The target is a translational machinery protein from Holophagaceae, possibly a single domain of it.

Target sequence: MIVNAGVWIDNLKALVVIVFDGGEKKLEIQAEPGPRPGQFTRFYTEVIQVLRDAESILIFGPGQAKEDLRAHLQRARLQDKVLGVEPAEAMTDPQFMAKVRERFQHPGGHLGTA

Starting minibinder sequence: MSKKEFIELYKIFQKKNLEKYSKSSGIKKAKYDPELGKLTFYADILTKDGIRIKIELKINLKKFNYEDIVKML

Folding the sequences together gives this model.
């Protein structure tokens, strides 16, 4: 079975959704309190541990946290699993889950070449 | 799915979360609807590094074999 994950991430939380035909897994990981969001190494480490078994990853979010997560995934040697990093504003959990399901029907979504 | 299989899956879900995320503190719940074949597992846990994680897993058991379900837990 293919395990595909979408992550919506900002400086307060990461919402990880793993979607499949007939079900879903949803994890909400809260950032630790602190003065510098880019310095939340425990937060990003937990997000990576959740994502470690995914075969493909799409990352979304409104600010810098999505790029910080991508950098942490690269350090963990998971960068080849990252299909995209895209800006996205907050949305409801069902809206995000639907977005992730749609995008994994067409990995890379905007290219049209595959 | 039998009640025995449901209990076994719930124990696997709990074990994986204890091994991966936390030192066993947290709220854990399970629901099984045999008519619809729907399974819901929930956990609200604190990792040993102090990170809070809320987990919700929803599965239509009529679509998956046991081995695939275990992989999702």
């Amino acid at each position: 079975m293919i395990v595909n994950a979408g992550v919506w991430i900002d400086n307060l939380k990461a919402l990880v959704v793993i979607v499949f035909d007939g079900g879903e897994k949803k994890l909400e990981i809260q950032a630790e309190p602190g003065p510098r969001p880019g310095q939340f190494t425990r937060f990003y480490t937990e997000v990576i541990q959740v994502l470690r078994d995914a075969e493909s990853i799409l990352i979304f979010g409104p600010g810098q946290a999505k790029e910080d997560l991508r950098a942490h995934l690269q350090r963990a040697r998971l960068q080849d699993k990252v299909l995209g990093v895209e800006p996205a504003e907050a949305m409801t959990d069902p809206q995000f889950m639907a977005k992730v399901r749609e995008r994994f029907q067409h990995p890379g979504g905007h290219l049209g070449t595959a | 799915m039998s009640k025995k299989e449901f209990i076994e899956l719930y124990k696997i879900f709990q074990k994986k979360n204890l091994e991966k995320y936390s030192k066993s503190s947290g709220i854990k719940k399970a629901k099984y609807d045999p008519e619809l074949g729907k399974l819901t597992f929930y956990a609200d846990i604190l990792t040993k590094d102090g990170i809070r994680i809320k987990i919700e897993l929803k599965i239509n058991l009529k679509k998956f074999n046991y081995e695939d379900i275990v992989k999702m837990l």

Every structure and binding outcome described here is a computational prediction, not a measurement.

The first variant combines binder mutations D49E and K54N. D49, in a loop, packs against and hydrogen-bonds to target R42, while K54, in strand 3, pairs through its backbone with target E28. Predicted affinity is about the same as for the starting design, which is kept. E49 still touches R42, though without the hydrogen bond, and N54 preserves the pairing, probably because it needs only main-chain atoms.

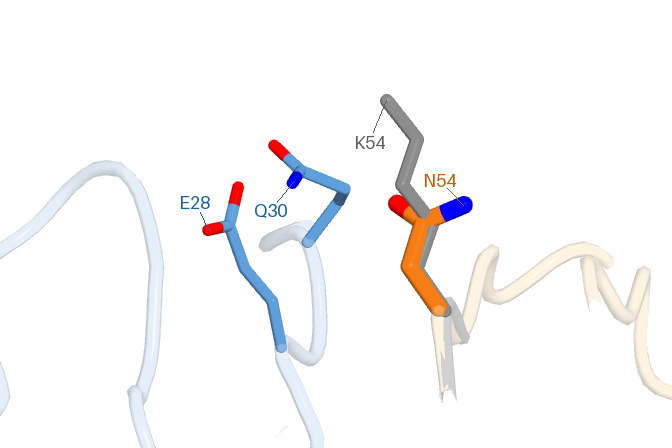
Binder mutation K54N near target E28 and Q30, with the old side chain gray, the new one orange and target residues blue. Dashes in these pictures mark polar contacts in a single prediction; the text counts only contacts that most of the models share.

N60D and M72A are tested together. Binder N60 pairs with the backbone of target G22, and M72, in helix 2, rests on target M1 and F20 and forms a backbone hydrogen bond to K25. The variant ranks level with the starting design and is set aside. D60 keeps the pairing, whereas A72 reaches only F20. New contacts elsewhere, including binder L57 against F20, may offset the loss.

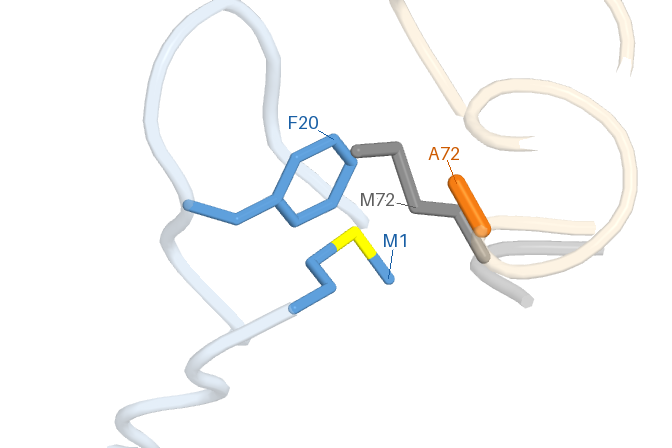
Binder mutation M72A, with target M1 and F20.

The next variant carries M72L and L73F. Binder M72 covers target M1 and F20, and both it and the terminal L73 hydrogen-bond to target K25 through their backbones. Predicted affinity rises, making this the best design so far. L72 and F73 retain these contacts, while binder L57 gains target F20 and binder I53 loses target L27. Better nonpolar packing around F20 is plausible, but neither mutation can be credited alone.

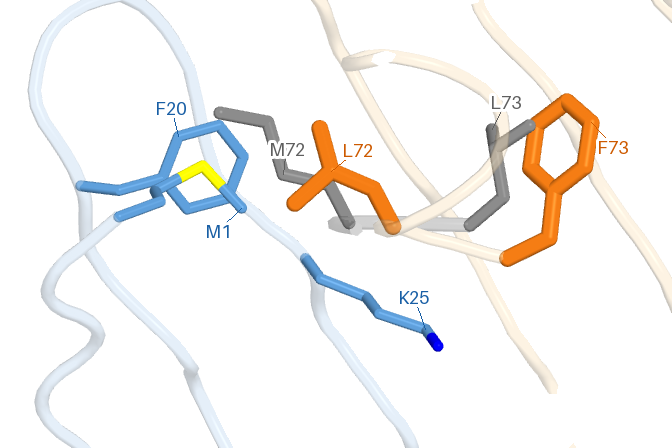
Binder mutations M72L and L73F, with target M1, F20 and K25.

L57H alters a strand 3 residue of the binder that now packs against target F20 and K25. The result is a poorer predicted binder and is discarded. H57 touches K25 but not F20, and binder residues 72 and 73 lose their hydrogen bonds to K25. A polar ring probably suits this nonpolar spot less well than leucine.

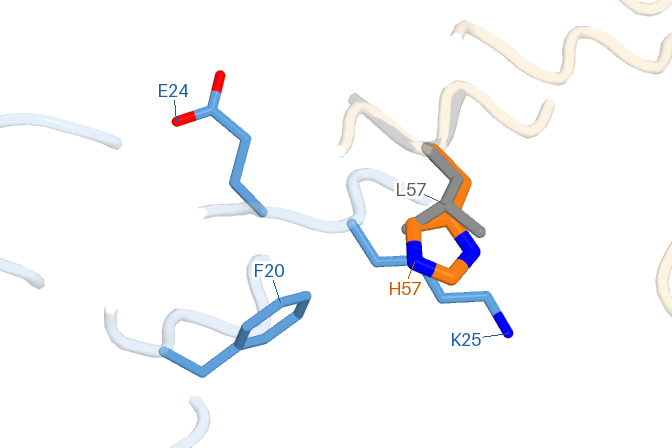
Binder mutation L57H, with target F20, E24 and K25.

F64L replaces a binder loop residue lying against target M1, F20, D21 and G22. This variant ranks higher and becomes the best design so far. L64 touches only F20 and G22, but at the far end of the interface binder D49 gains a salt bridge with target R42, G50 pairs with target E32, and I51 meets target A31. The smaller side chain may let the binder settle more favorably along the target strand.

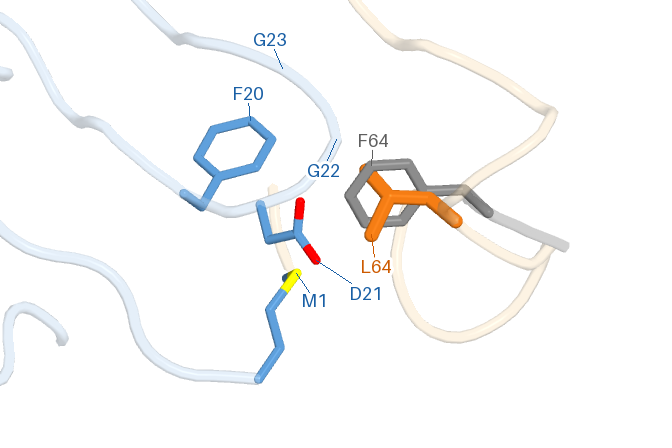
Binder mutation F64L, with target M1 and F20 through G23.

I53F is then paired with L64H. Binder I53 packs against target I29 and E46, and L64 against target F20 and G22. Predicted affinity falls, so neither mutation is kept. F53 has the same partners as isoleucine, and H64 adds a contact with M1 and a hydrogen bond to the backbone of target D21, but binder I59 loses its contact with F20. Extra bulk at 53 or polarity at 64 could be responsible, and this variant cannot separate them.

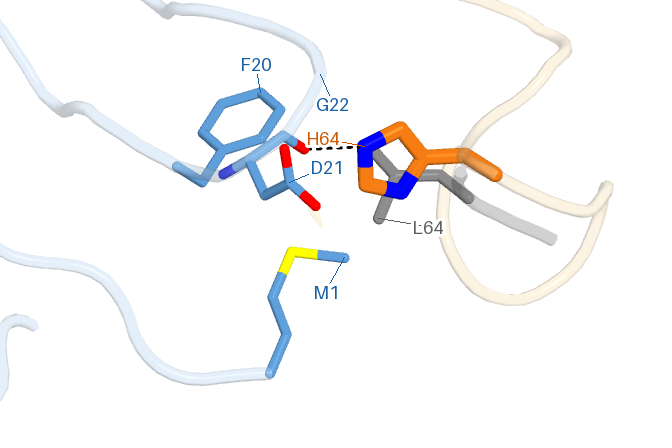
Binder mutation L64H, with target M1, F20, D21 and G22.

K20R changes a lysine in binder helix 1 that sits near the like charge of target K25. The ranking hardly moves, and lysine stays. R20 forms a salt bridge with target E46, and binder Y21 hydrogen-bonds to the same residue. These gains may be canceled by the loss of the D49 salt bridge and the G50 and I51 contacts gained with F64L.

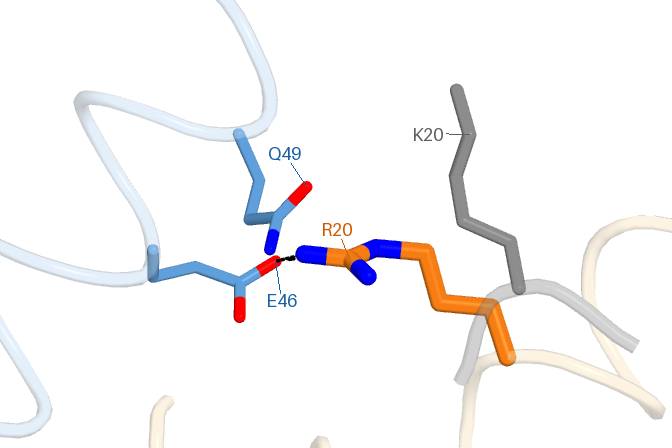
Binder mutation K20R, with target E46 and Q49.

L57N puts a small amide in place of the binder leucine that contacts target F20 and K25. Predicted affinity falls sharply, and the mutation is dropped. Like histidine, asparagine keeps K25 but loses F20. Together, the two results suggest that this position needs a nonpolar side chain able to reach the phenyl ring.

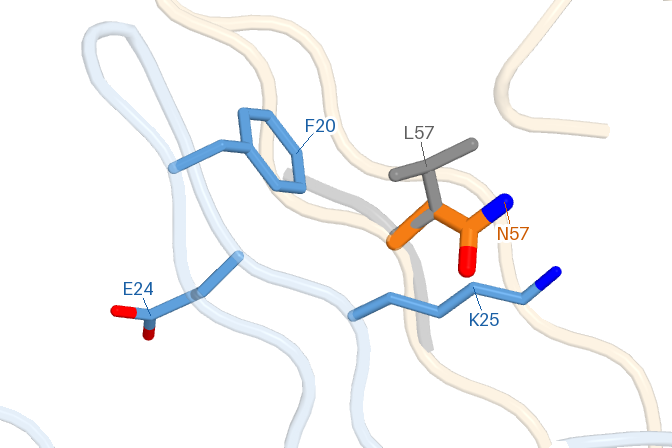
Binder mutation L57N, with target F20, E24 and K25.

In I59Y, the mutated strand 3 residue is another binder contact of target F20. The variant is comparable to the best design so far and does not replace it. Y59 still packs on F20, which suggests that there is room for a ring here, although some contacts around binder residues 49 to 51 disappear.

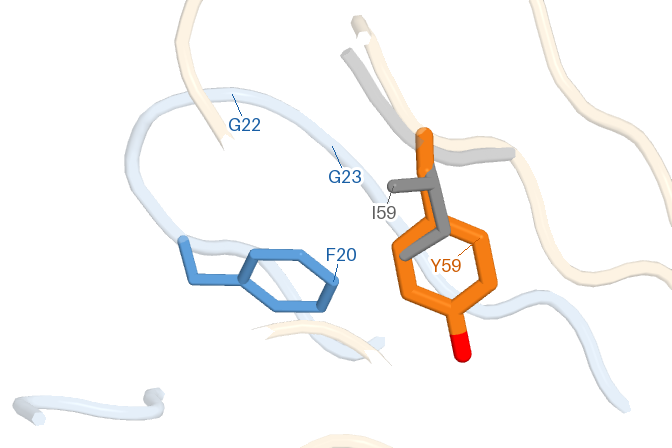
Binder mutation I59Y, with target F20, G22 and G23.

E56K reverses the charge of a binder residue that forms both a backbone pairing and a salt bridge with target K26. Predicted affinity is essentially unchanged, and E56 is retained. K56 keeps the pairing but loses the salt bridge, while binder K58 gains one with target E24. The backbone seems to matter more than the charge at this position.

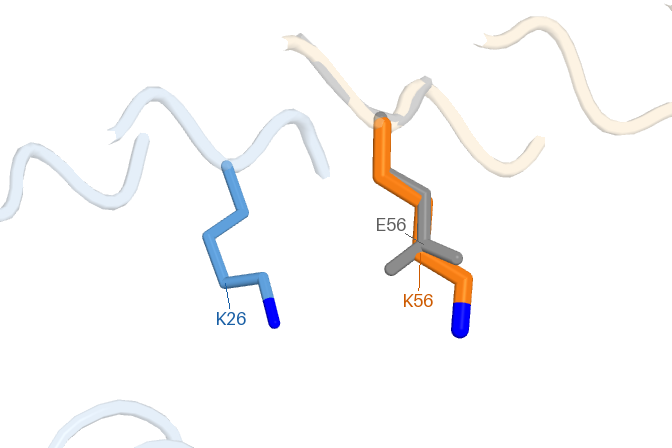
Binder mutation E56K, with target K26.

N60D is next tested alone, at the binder residue that pairs with and packs against target G22. It ranks alongside the best design so far and is not adopted. D60 makes the same contacts, consistent with an interaction that depends mainly on the backbone.

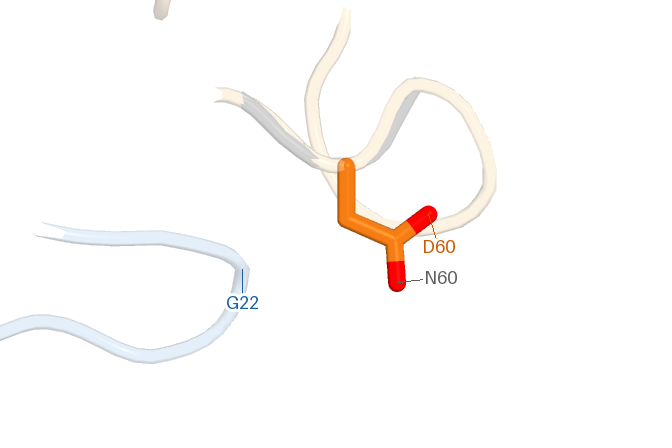
Binder mutation N60D, with target G22.

D68I replaces an aspartate in binder helix 2 that touches target M1. This variant is a far poorer predicted binder and is rejected. The prediction gives no reliable placement on the target, so new contacts cannot be assigned. Aspartate may help stabilize or position the helix, but the cause remains uncertain.

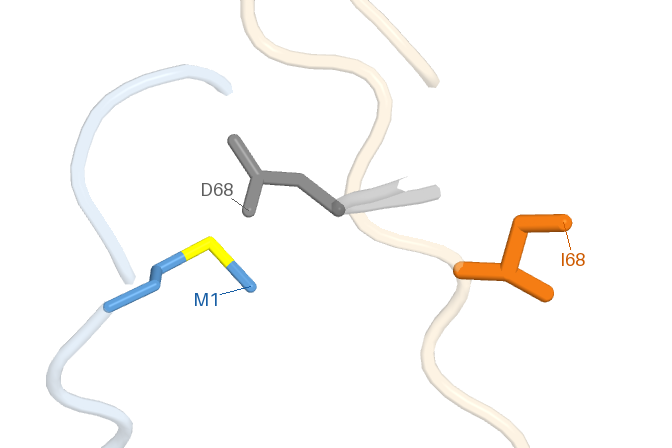
Binder mutation D68I, laid onto the earlier design's pose, with target M1.

K28F lies in binder strand 1, where the lysine has no consistent contact with the target. Predicted affinity rises, and the variant takes over as the best design so far. F28 also makes no consistent target contact, and the only gain is binder K20 packing against target Q49. The contacts do not readily explain the result, which may reflect an effect on the binder's own fold.

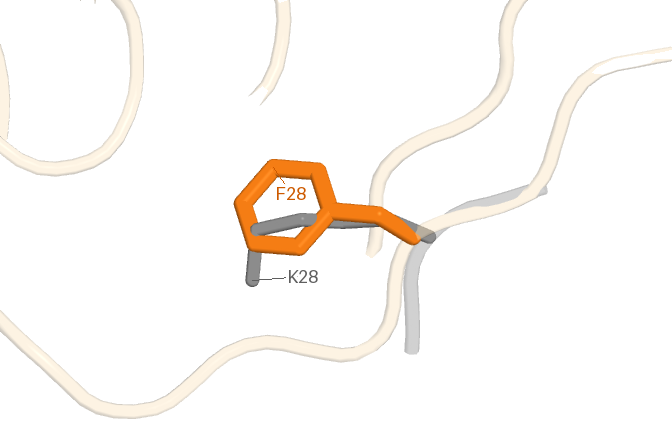
Binder mutation K28F, with no target residue close enough to be drawn.

D49G removes the binder side chain that packs against target R42 and forms a salt bridge with it. The variant ranks about the same, so D49 stays. G49 makes a backbone hydrogen bond to R42 instead, suggesting that the salt bridge is dispensable.

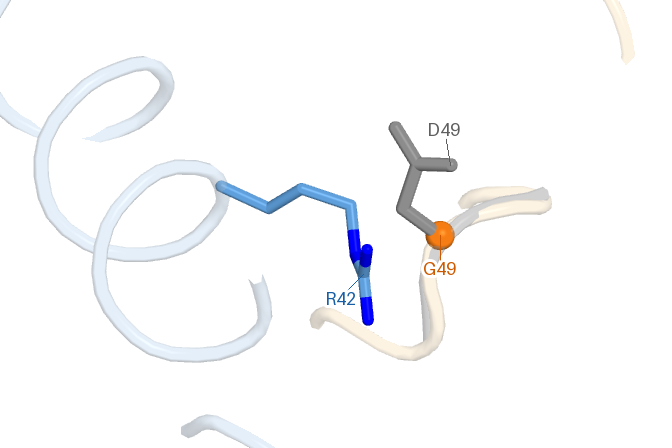
Binder mutation D49G, with target R42.

D49S and E56I together remove the binder's salt bridges to target R42 and K26. Predicted affinity holds steady, and neither is carried forward. S49 touches R42 and hydrogen-bonds to it through the backbone, while I56 maintains the pairing with K26. Both positions again appear tolerant.

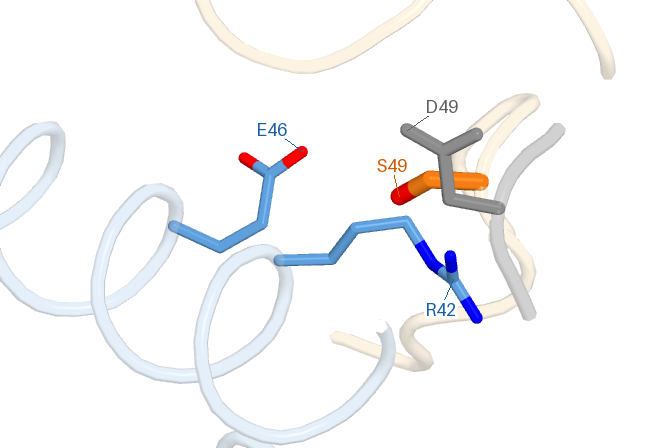
Binder mutation D49S, with target R42 and E46.

Another variant combines K20R with E56L. Binder K20 touches target Q49 and lies near target K25, while E56 pairs with target K26 and forms a salt bridge to it. There is no clear change in rank, and the best design so far stands. R20 keeps the Q49 contact, and L56 keeps the pairing while packing against K26. Exchanging the salt bridge for packing appears to make little difference.

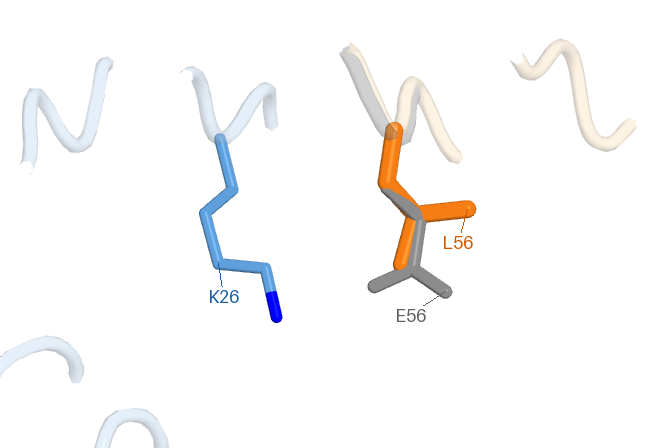
Binder mutation E56L, with target K26.

The best design overall carries K28F, F64L, M72L and L73F. It is a far better predicted binder than the starting design, and its interface is modelled with confidence.

Final sequence: MSKKEFIELYKIFQKKNLEKYSKSSGIFKAKYDPELGKLTFYADILTKDGIRIKIELKINLKKLNYEDIVKLF

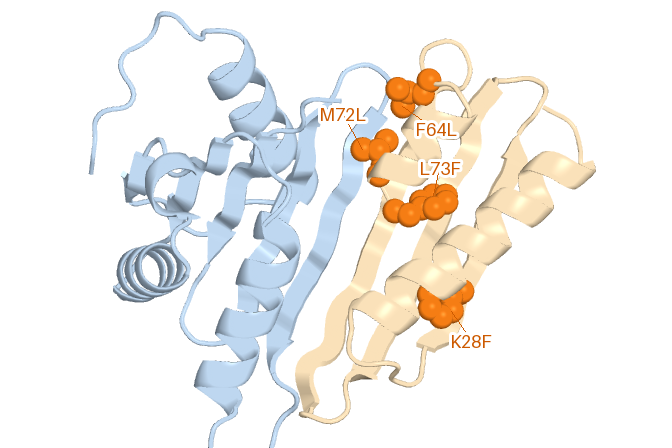
The final complex, with the target pale blue, the binder pale orange and side chains that differ from the start shown as orange spheres.

The predictions favor a binder strand that extends the target's sheet, with binder positions 50, 52, 54, 56, 58 and 60 pairing with the backbones of target E32, Q30, E28, K26, E24 and G22. The side chains tried at 54, 56 and 60, and at loop position 49, make little difference, so salt bridges at 49 and 56 appear optional. Between the pairing residues, binder I51, I53 and I55 pack against a surface that includes target L27, I29, A31, F43 and E46, although none was mutated alone.

The clearest side-chain preferences lie around target F20 and M1. Here the predictions favor leucine at binder 57, leucine over phenylalanine at 64, and the L72 and F73 pair, with either isoleucine or tyrosine at 59. Away from the interface, they favor phenylalanine over lysine at binder 28. They argue against polar residues at 57, isoleucine in place of D68, and the combination of F53 with H64.